Interviewer: What is the target?

Designer: It is a fumarylacetoacetase-like C-terminal domain-containing protein from Pseudomonadota. All structures and binding effects here are computed predictions, not experimental results.

Interviewer: The target sequence is: MDKVKTPLKFFHKSSSVEYKPSRVFCVGANYKKHVEEMGLPGRESPFYFMKPREALVQSNGSSVVGVDYPPQTKELDYEVELVVLIGKNGSMVPKEKALEFISGLGVGIDFTRRDIQRKLRDKNQPWELSKAFEQSAPVGPFISPEKISSSILPLELDISLSVNGKIKQQANTRDMIFSVSEIISDLSAFFTLLPGDLVFTGTPQGVGPVFPGDVLEARIDELPCLSVAIQ

The starting binder, an 85-residue minibinder, is: DDEDDESEEEREEEDYEVRRELVPILLEARGKLSVPSEVRLILALIKEVADYPEAKQQLENYLSIVVSSADPEDKKEAEEIVAEF

This is the structural model for those sequences.
Amino acid sequence: MDKVKTPLKFFHKSSSVEYKPSRVFCVGANYKKHVEEMGLPGRESPFYFMKPREALVQSNGSSVVGVDYPPQTKELDYEVELVVLIGKNGSMVPKEKALEFISGLGVGIDFTRRDIQRKLRDKNQPWELSKAFEQSAPVGPFISPEKISSSILPLELDISLSVNGKIKQQANTRDMIFSVSEIISDLSAFFTLLPGDLVFTGTPQGVGPVFPGDVLEARIDELPCLSVAIQ
Amino acid sequence: DDEDDESEEEREEEDYEVRRELVPILLEARGKLSVPSEVRLILALIKEVADYPEAKQQLENYLSIVVSSADPEDKKEAEEIVAEF
């Protein structure tokens, strides 16, 4: 079956509604310490880019999913991110209504061809070659927001990633420059949000390379764990 | 000790560069070699990078993935090759 037509997986689901993957929105530069580690200007604000839905790799939460090491790079970096599943149509969504648009929360990894990204950034070129490749967006199964007892507004969640058992990223989503509500509101001014849209909300500090043979574990509090093997 | 710290950082940088240079070798082999031949190559690379603990670990992990995902006939042969190493 075509991966883009497979409904997004839930660990705990509040309704029988199924969501097929739609667009994959991504937020860059959304954690101050990540901005600093990348050597970006201190006043850089968050910005948006996209991955195609064909970049998704869906996990069931119980087994390690394989990600092929992509061609044309020697620097494949991990980026652990909270992923938001949009469940309603909407445009011009006020910030105070934004959380009503969330039908799922999940763990994702925004794999990046970092050597390519540096070259594209230096030439002020679009990031598709660094971000939009096959299998660049593995996601764990989603959980409905009301099933998370510790994520009561404003979604302050511990987020971490380990490589071969060694912690590489460890932070909290309270440190996001744009909150989930702000991201939803801001995106809805430019796009009519659709059920099945995914939002990768940015990555904290601690990004770094992986290589064939590495096993990654990404965790956000009560969300289902995402385990990836680089093959 | 400052000299020990600088020496450790230099070895870590060399290990990182070795791991980067292994990538194109492994990817090319993956597309062209049989599983038993790929296993022999990985084992030879493990010997070459013995002084670089993270590069060695990368190759050992990758070897495990290659062996465990192989078809049954290839897996049996690969396991015999590893056992003789």
């Amino acid at each position: 079956m075509d991966k883009v037509k497979t409904p997004l997986k839930f660990f705990h689901k509040s309704s029988s509604v199924e969501y097929k993957p739609s667009r994959v929105f991504c937020v860059g530069a959304n954690y101050k310490k990540h901005v600093e580690e990348m050597g970006l200007p201190g006043r850089e604000s968050p910005f948006y880019f996209m991955k195609p839905r064909e970049a998704l790799v869906q996990s069931n939460g119980s087994s390690v999913v394989g990600v092929d090491y992509p061609p044309q790079t020697k620097e494949l970096d991990y980026e652990v991110e909270l992923v938001v599943l949009i469940g309603k149509n909407g445009s011009m969504v006020p910030k105070e209504k934004a959380l009503e648009f969330i039908s799922g929360l999940g763990v994702g990894i925004d794999f990046t061809r970092r050597d390519i990204q540096r070259k594209l950034r230096d030439k002020n070129q679009p990031w598709e070659l660094s971000k939009a490749f096959e299998q660049s967006a593995p996601v764990g199964p989603f959980i409905s927001p009301e099933k998370i007892s510790s994520s009561i507004l404003p979604l302050e969640l511990d987020i971490s990633l380990s490589v071969n058992g060694k912690i590489k990223q460890q932070a909290n989503t309270r440190d996001m420059i744009f909150s989930v509500s702000e991201i939803i509101s801001d995106l809805s001014a430019f796009f009519t949000l659709l059920p099945g849209d995914l939002v990768f909300t940015g990555t904290p500090q601690g990004v770094g390379p992986v290589f064939p043979g590495d096993v990654l574990e990404a965790r956000i509090d009560e969300l289902p764990c995402l385990s990836v093997a680089i093959q | 000790d400052d000299e020990d710290d600088e020496s450790e950082e230099e070895r870590e940088e060399e290990d990182y560069e070795v791991r980067r240079e292994l990538v194109p070798i492994l990817l090319e082999a993956r597309g062209k070699l049989s599983v038993p031949s790929e296993v022999r190559l990985i084992l030879a690379l493990i010997k070459e990078v013995a002084d670089y603990p993270e590069a060695k670990q990368q190759l050992e992990n990758y070897l495990s993935i290659v062996v465990s995902s192989a078809d049954p006939e290839d897996k049996k042969e690969a396991e015999e090759i590893v056992a003789e190493f």

Where does it sit?

Designer: Its helices 1 and 3 cover a site made of loops and neighboring strands, mainly target residues D68 to E75, P209 to D214, and Q231. Each round alters the parent, the best binder so far.

Interviewer: What does R30L do? In helix 1, R30 hydrogen-bonds to the backbone of target Y69 and Q231.

Designer: Predicted affinity is far lower, so R30 stays. The variant has no reliable placement; leucine's inability to form those bonds is a likely cause.

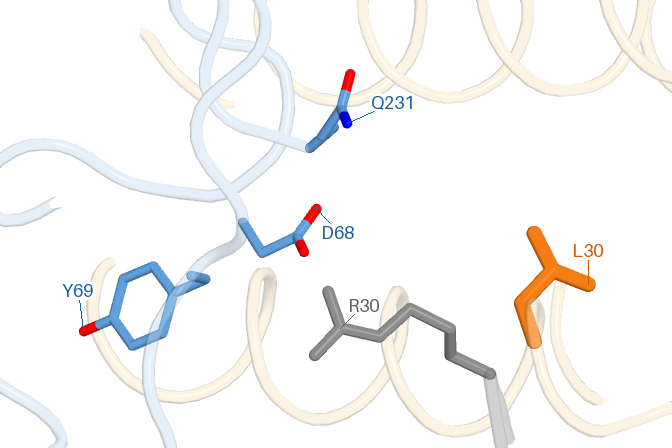
R30L overlaid on the parent's pose near target D68, Y69 and Q231, with the old side chain gray, the new orange and the target blue. The close-ups each come from a single predicted structure, whose polar contacts are dashed; only those that persist from model to model count as bonds in the text.

Interviewer: And L27F, in the same helix, where leucine rests on target Y69?

Designer: It scores below the parent and is dropped. Phenylalanine meets target P71 instead, perhaps being too large for leucine's place.

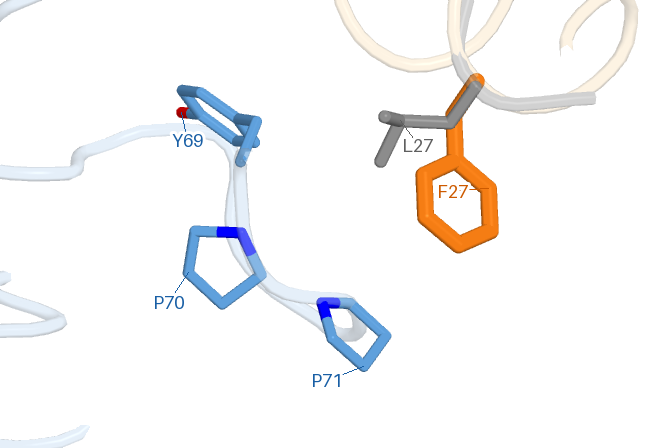
L27F with target Y69, P70 and P71.

Interviewer: Helix 1's R20 lies against target K74 and F211 and forms a salt bridge with E75. What about R20P?

Designer: That is expected to hurt badly, and no dependable pose emerges. Proline removes the charge and probably distorts the helix. The parent stands.

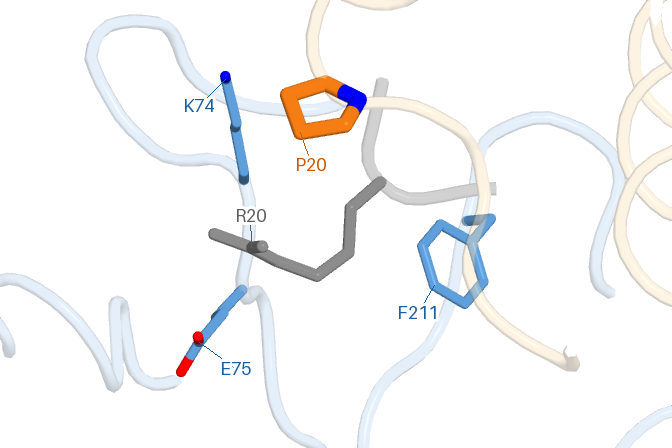
R20P overlaid on the parent's pose near target K74, E75 and F211.

Interviewer: In helix 3, Q58 touches target F211. How does Q58Y fare?

Designer: It scores far below the parent and is discarded. Its placement is uncertain, though a bulky ring may simply not fit here.

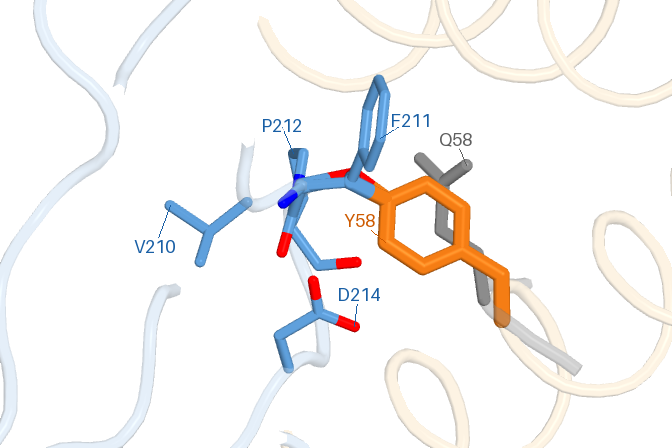
Q58Y with target V210, F211, P212 and D214.

Interviewer: Suppose R30Q, at that backbone-bonding arginine, comes with N61F, where helix 3 meets target G213?

Designer: Predicted affinity is lower, so neither is kept. F61 adds contact with target N164, but Q30 only grazes Q231. The lost hydrogen bonds may outweigh the added packing.

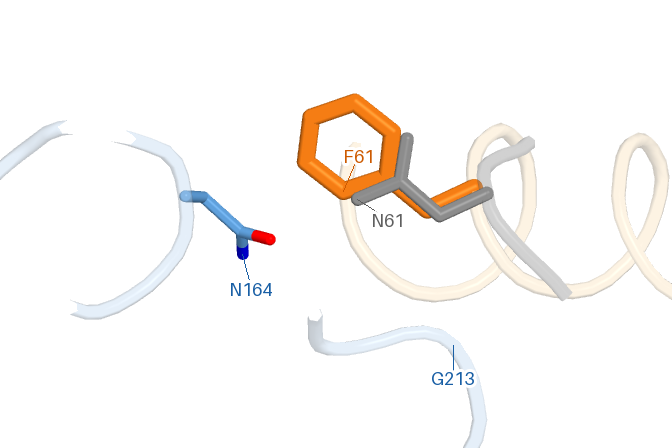
N61F with target N164 and G213.

Interviewer: Take R19M, L26I and Y62S. In helix 1, R19 touches target F211 and L26 touches P212; helix 3's Y62 covers P212, G213 and Q231.

Designer: The set scores far below the parent and is dropped. M19 and I26 keep their partners, while little S62 hardly reaches the target. Binder N61 gains a hydrogen bond, but R20 loses its salt bridge and R30 its bond to target Y69. I suspect the missing ring, though it isn't tested alone.

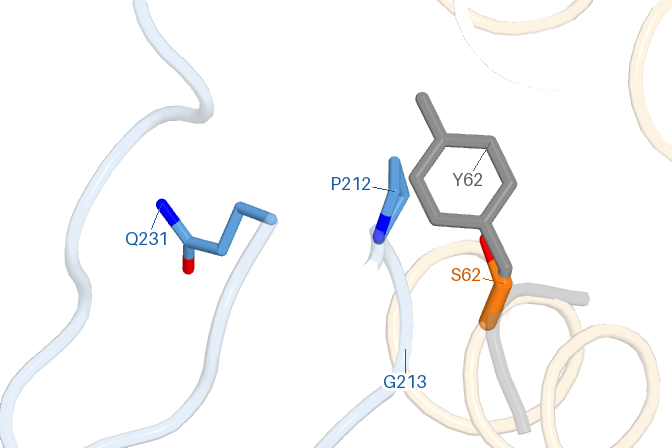
Y62S with target P212, G213 and Q231.

Interviewer: What about D1S, at the binder's tip with no steady contact, plus Q58N, at the glutamine against target F211?

Designer: The pair is expected to help and becomes the parent. N58 hydrogen-bonds to target D214, and binder N61 now bonds to the G213 backbone. S1 remains free, so the shorter amide is the likelier contributor.

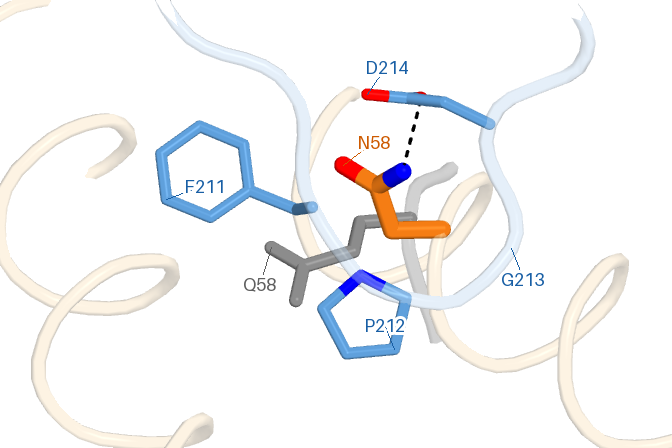
Q58N with target F211, P212, G213 and D214.

Interviewer: E54 in helix 3 has no steady partner. What does E54R bring?

Designer: Higher predicted affinity, and it is carried forward. R54 sits near target K166, a like charge, which doesn't explain a gain. Binder N58 adds a hydrogen bond to the target's P212 backbone, so the effect may be indirect.

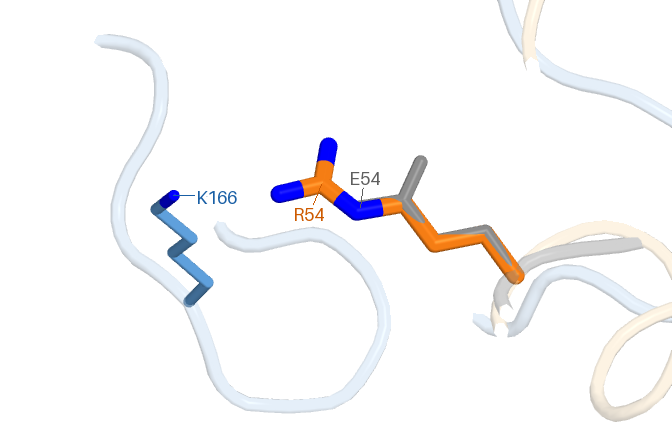
E54R with target K166.

Interviewer: Now E12A and N58Q? Helix 1's E12 makes no lasting contact, while N58 bonds to target P212 and D214.

Designer: Predicted affinity is much lower, so the parent stays. A12 touches nothing, and Q58 returns to target F211 without those bonds. Its extra carbon probably misplaces the amide.

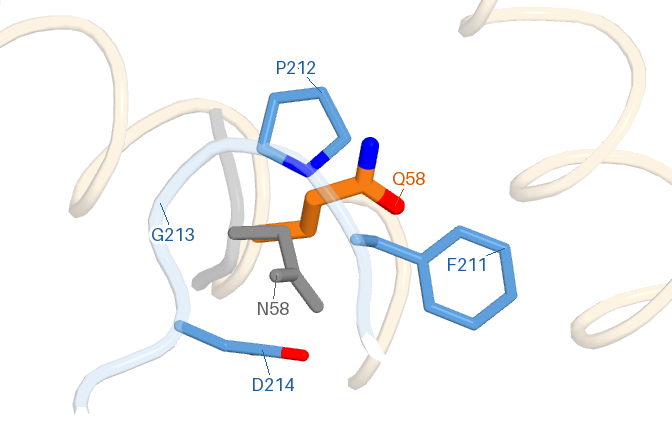
N58Q with target F211, P212, G213 and D214.

Interviewer: How about R20F, at the arginine that meets target K74, F211 and E75?

Designer: It scores far below the parent and is set aside. F20 keeps the packing, and binder I65 settles against target Q231, but the salt bridge goes. Packing alone seems insufficient here.

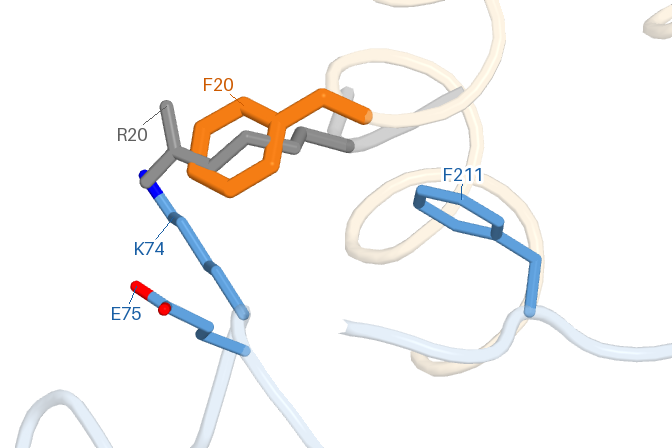
R20F with target K74, E75 and F211.

Interviewer: Consider L27A with I65F. L27 rests on target Y69; helix 3's I65 brushes G213 and A229 to Q231.

Designer: Together they are expected to hurt, and both are dropped. F65 leans on target Q231, but A27 loses contact, presumably being too short.

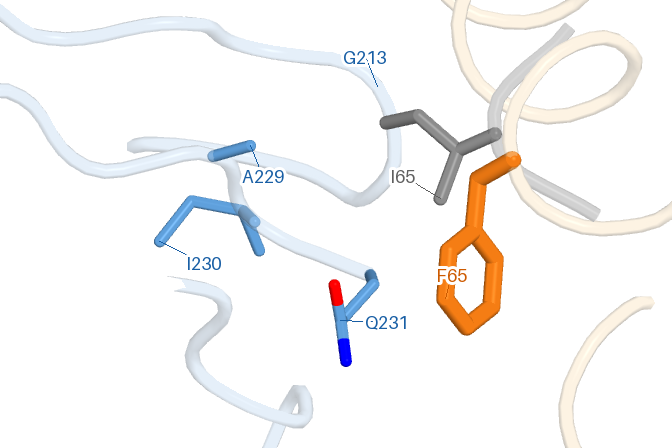
I65F with target G213, A229, I230 and Q231.

Interviewer: And N61M, where asparagine touches target G213 and bonds to its backbone?

Designer: Predicted affinity is about unchanged, so N61 stays. Methionine lies against target N164 and G213, and binder I65 also meets G213, perhaps offsetting the lost bond.

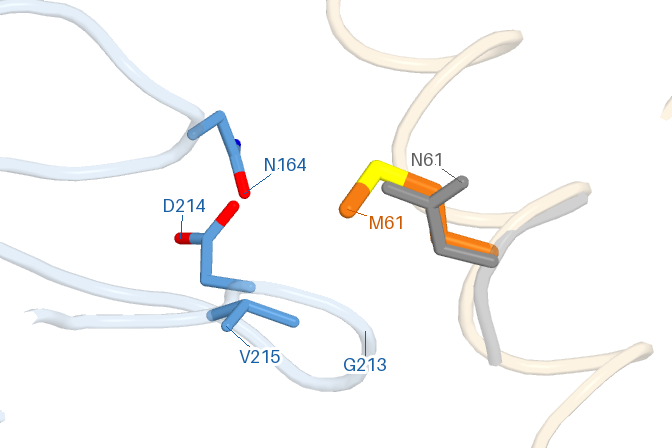
N61M with target N164, G213, D214 and V215.

Interviewer: What of R19K and V23F in helix 1? Both old residues touch target F211, and V23 also meets Y69.

Designer: The pair scores below the parent and isn't kept. K19 holds on to target F211, while F23 trades Y69 for P212. Binder E12 gains a salt bridge to target K166, but binder R20 and L26 lose their packing, suggesting the ring crowds its neighbors.

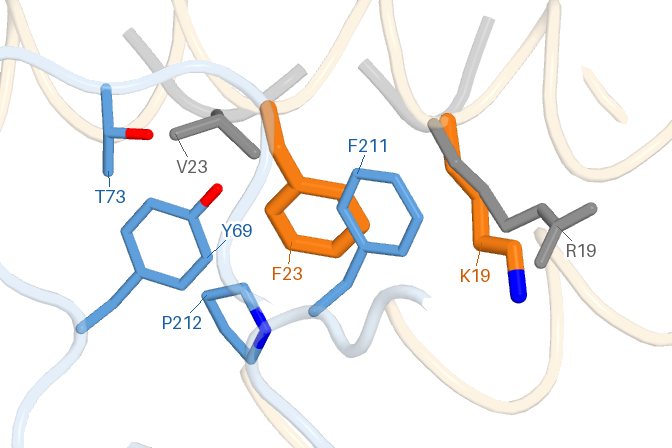
V23F and R19K with target Y69, T73, F211 and P212.

Interviewer: Then R20N, at the salt-bridging arginine, with P24E, where helix 1's proline touches target K74?

Designer: Predicted affinity is far lower, and the parent holds. E24 pairs with target K74, but N20 loses E75 and only skims K74 and F211. The new salt bridge apparently cannot compensate.

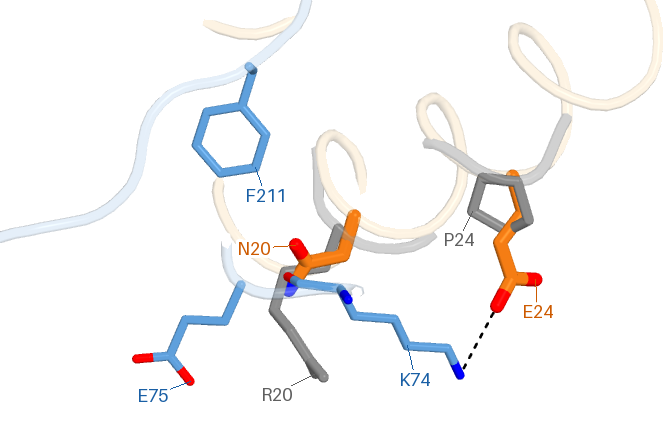
R20N and P24E with target K74, E75 and F211.

Interviewer: How do R19Q, V23I and N58Q do together? R19 touches target F211, V23 meets Y69 and F211, and N58 bonds to P212 and D214.

Designer: They score below the parent, so none is adopted. Q19 retains target F211, and I23 adds K74 and P212. However, binder positions 58 and 61 lose their hydrogen bonds and Y16 leaves target P209, which may cost more.

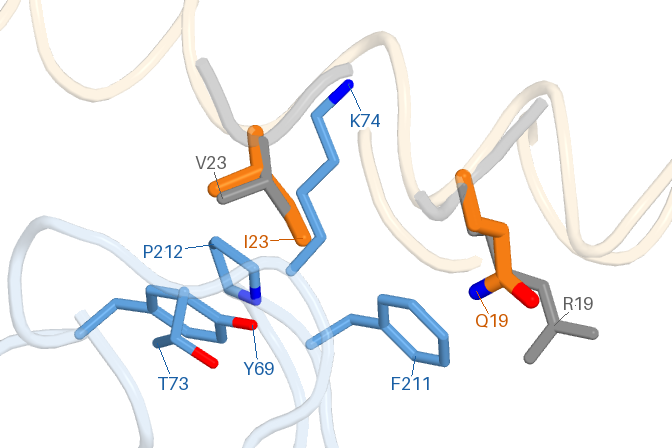
V23I and R19Q with target Y69, T73, K74, F211 and P212.

Interviewer: What happens with L27D, at the leucine on target Y69?

Designer: It is expected to hurt greatly, so leucine remains. Aspartate makes no steady contact; a short, charged group probably suits this hydrophobic spot poorly.

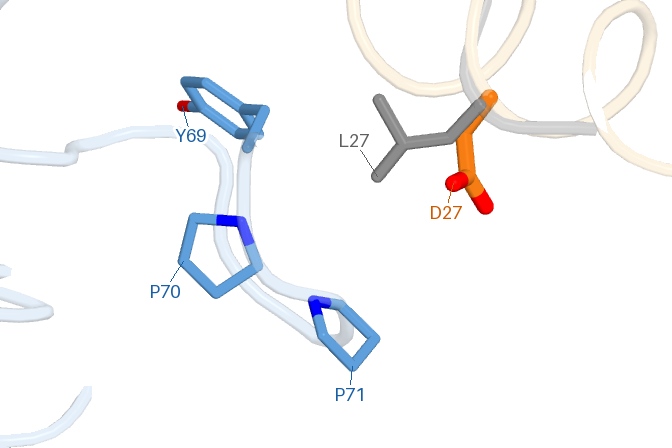
L27D with target Y69, P70 and P71.

Interviewer: And R19L with E21K? R19 lies on target F211, and nearby E21 now only grazes K74.

Designer: Predicted affinity is lower, and both are discarded. L19 still meets target F211, while K21 has no partner. Repulsion from target K74 is possible, but the contacts don't settle it.

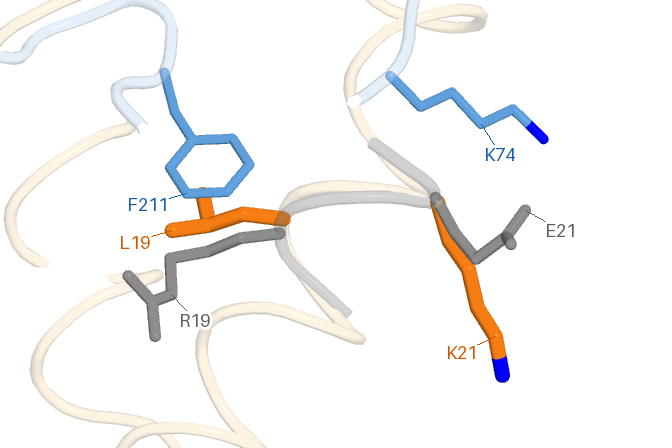
R19L and E21K with target K74 and F211.

Interviewer: What about V23I, R30K and S69N? V23 meets target Y69 and F211, R30 by now only brushes Q231, and the binder's S69 in helix 3 has no steady contact.

Designer: This set scores above the parent and is kept. I23 adds target K74, which binder R20 releases. K30 forms a salt bridge with target D68, and N69 hydrogen-bonds to Q231. Each could contribute, but none is isolated.

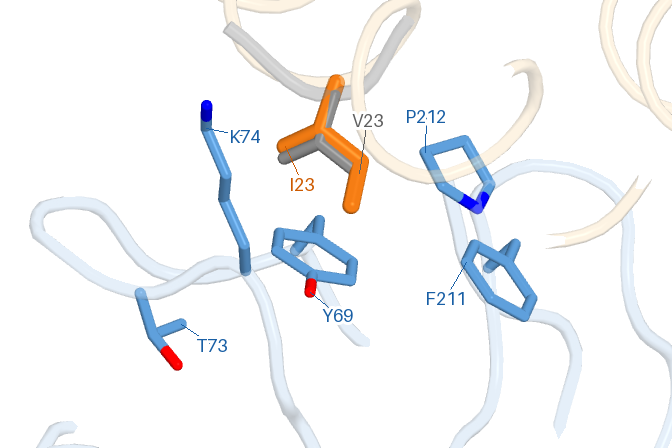
V23I with target Y69, T73, K74, F211 and P212.

Interviewer: Which design comes out best overall?

Designer: That one, carrying D1S, V23I, R30K, E54R, Q58N and S69N. It scores far above the start, with a confidently predicted interface.

Its sequence is: SDEDDESEEEREEEDYEVRRELIPILLEAKGKLSVPSEVRLILALIKEVADYPRAKQNLENYLSIVVSNADPEDKKEAEEIVAEF

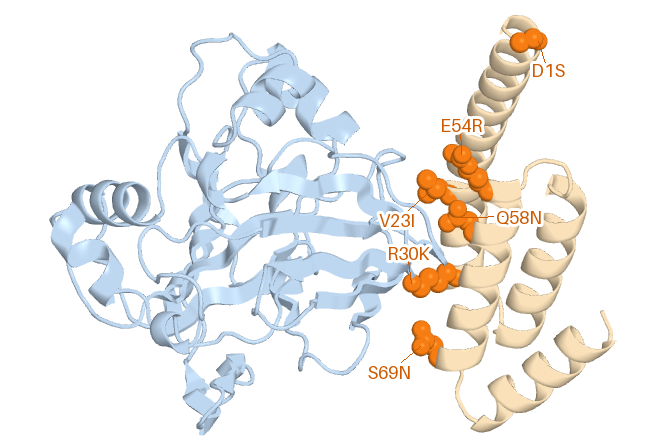
The final complex, with the target pale blue, the binder pale orange and side chains that differ from the start as orange spheres.

Interviewer: So what does this target want from a binder?

Designer: The predictions favor a packed center with polar contacts around it. Binder Y16, R19, R20 and I23 gather around target F211, binder L26 and Y62 cover P212, and L27 rests on Y69. Position 27 prefers leucine to the larger, smaller or charged options tried. Position 20 prefers arginine, although its salt bridge to target E75 is absent from the final model.

At the edges, the predictions favor asparagine at binder 58 for target P212 and D214, and arginine at 54 for unclear reasons. Lysine at 30 and asparagine at 69, facing target D68 and Q231, are supported as a set with I23. Position 61 accepts asparagine or methionine.

They argue against bulky rings at 27 and 58, and against uncharged replacements at 20 and 30. A ring at 23 and serine at 62 also look unfavorable, though both appear only in combinations.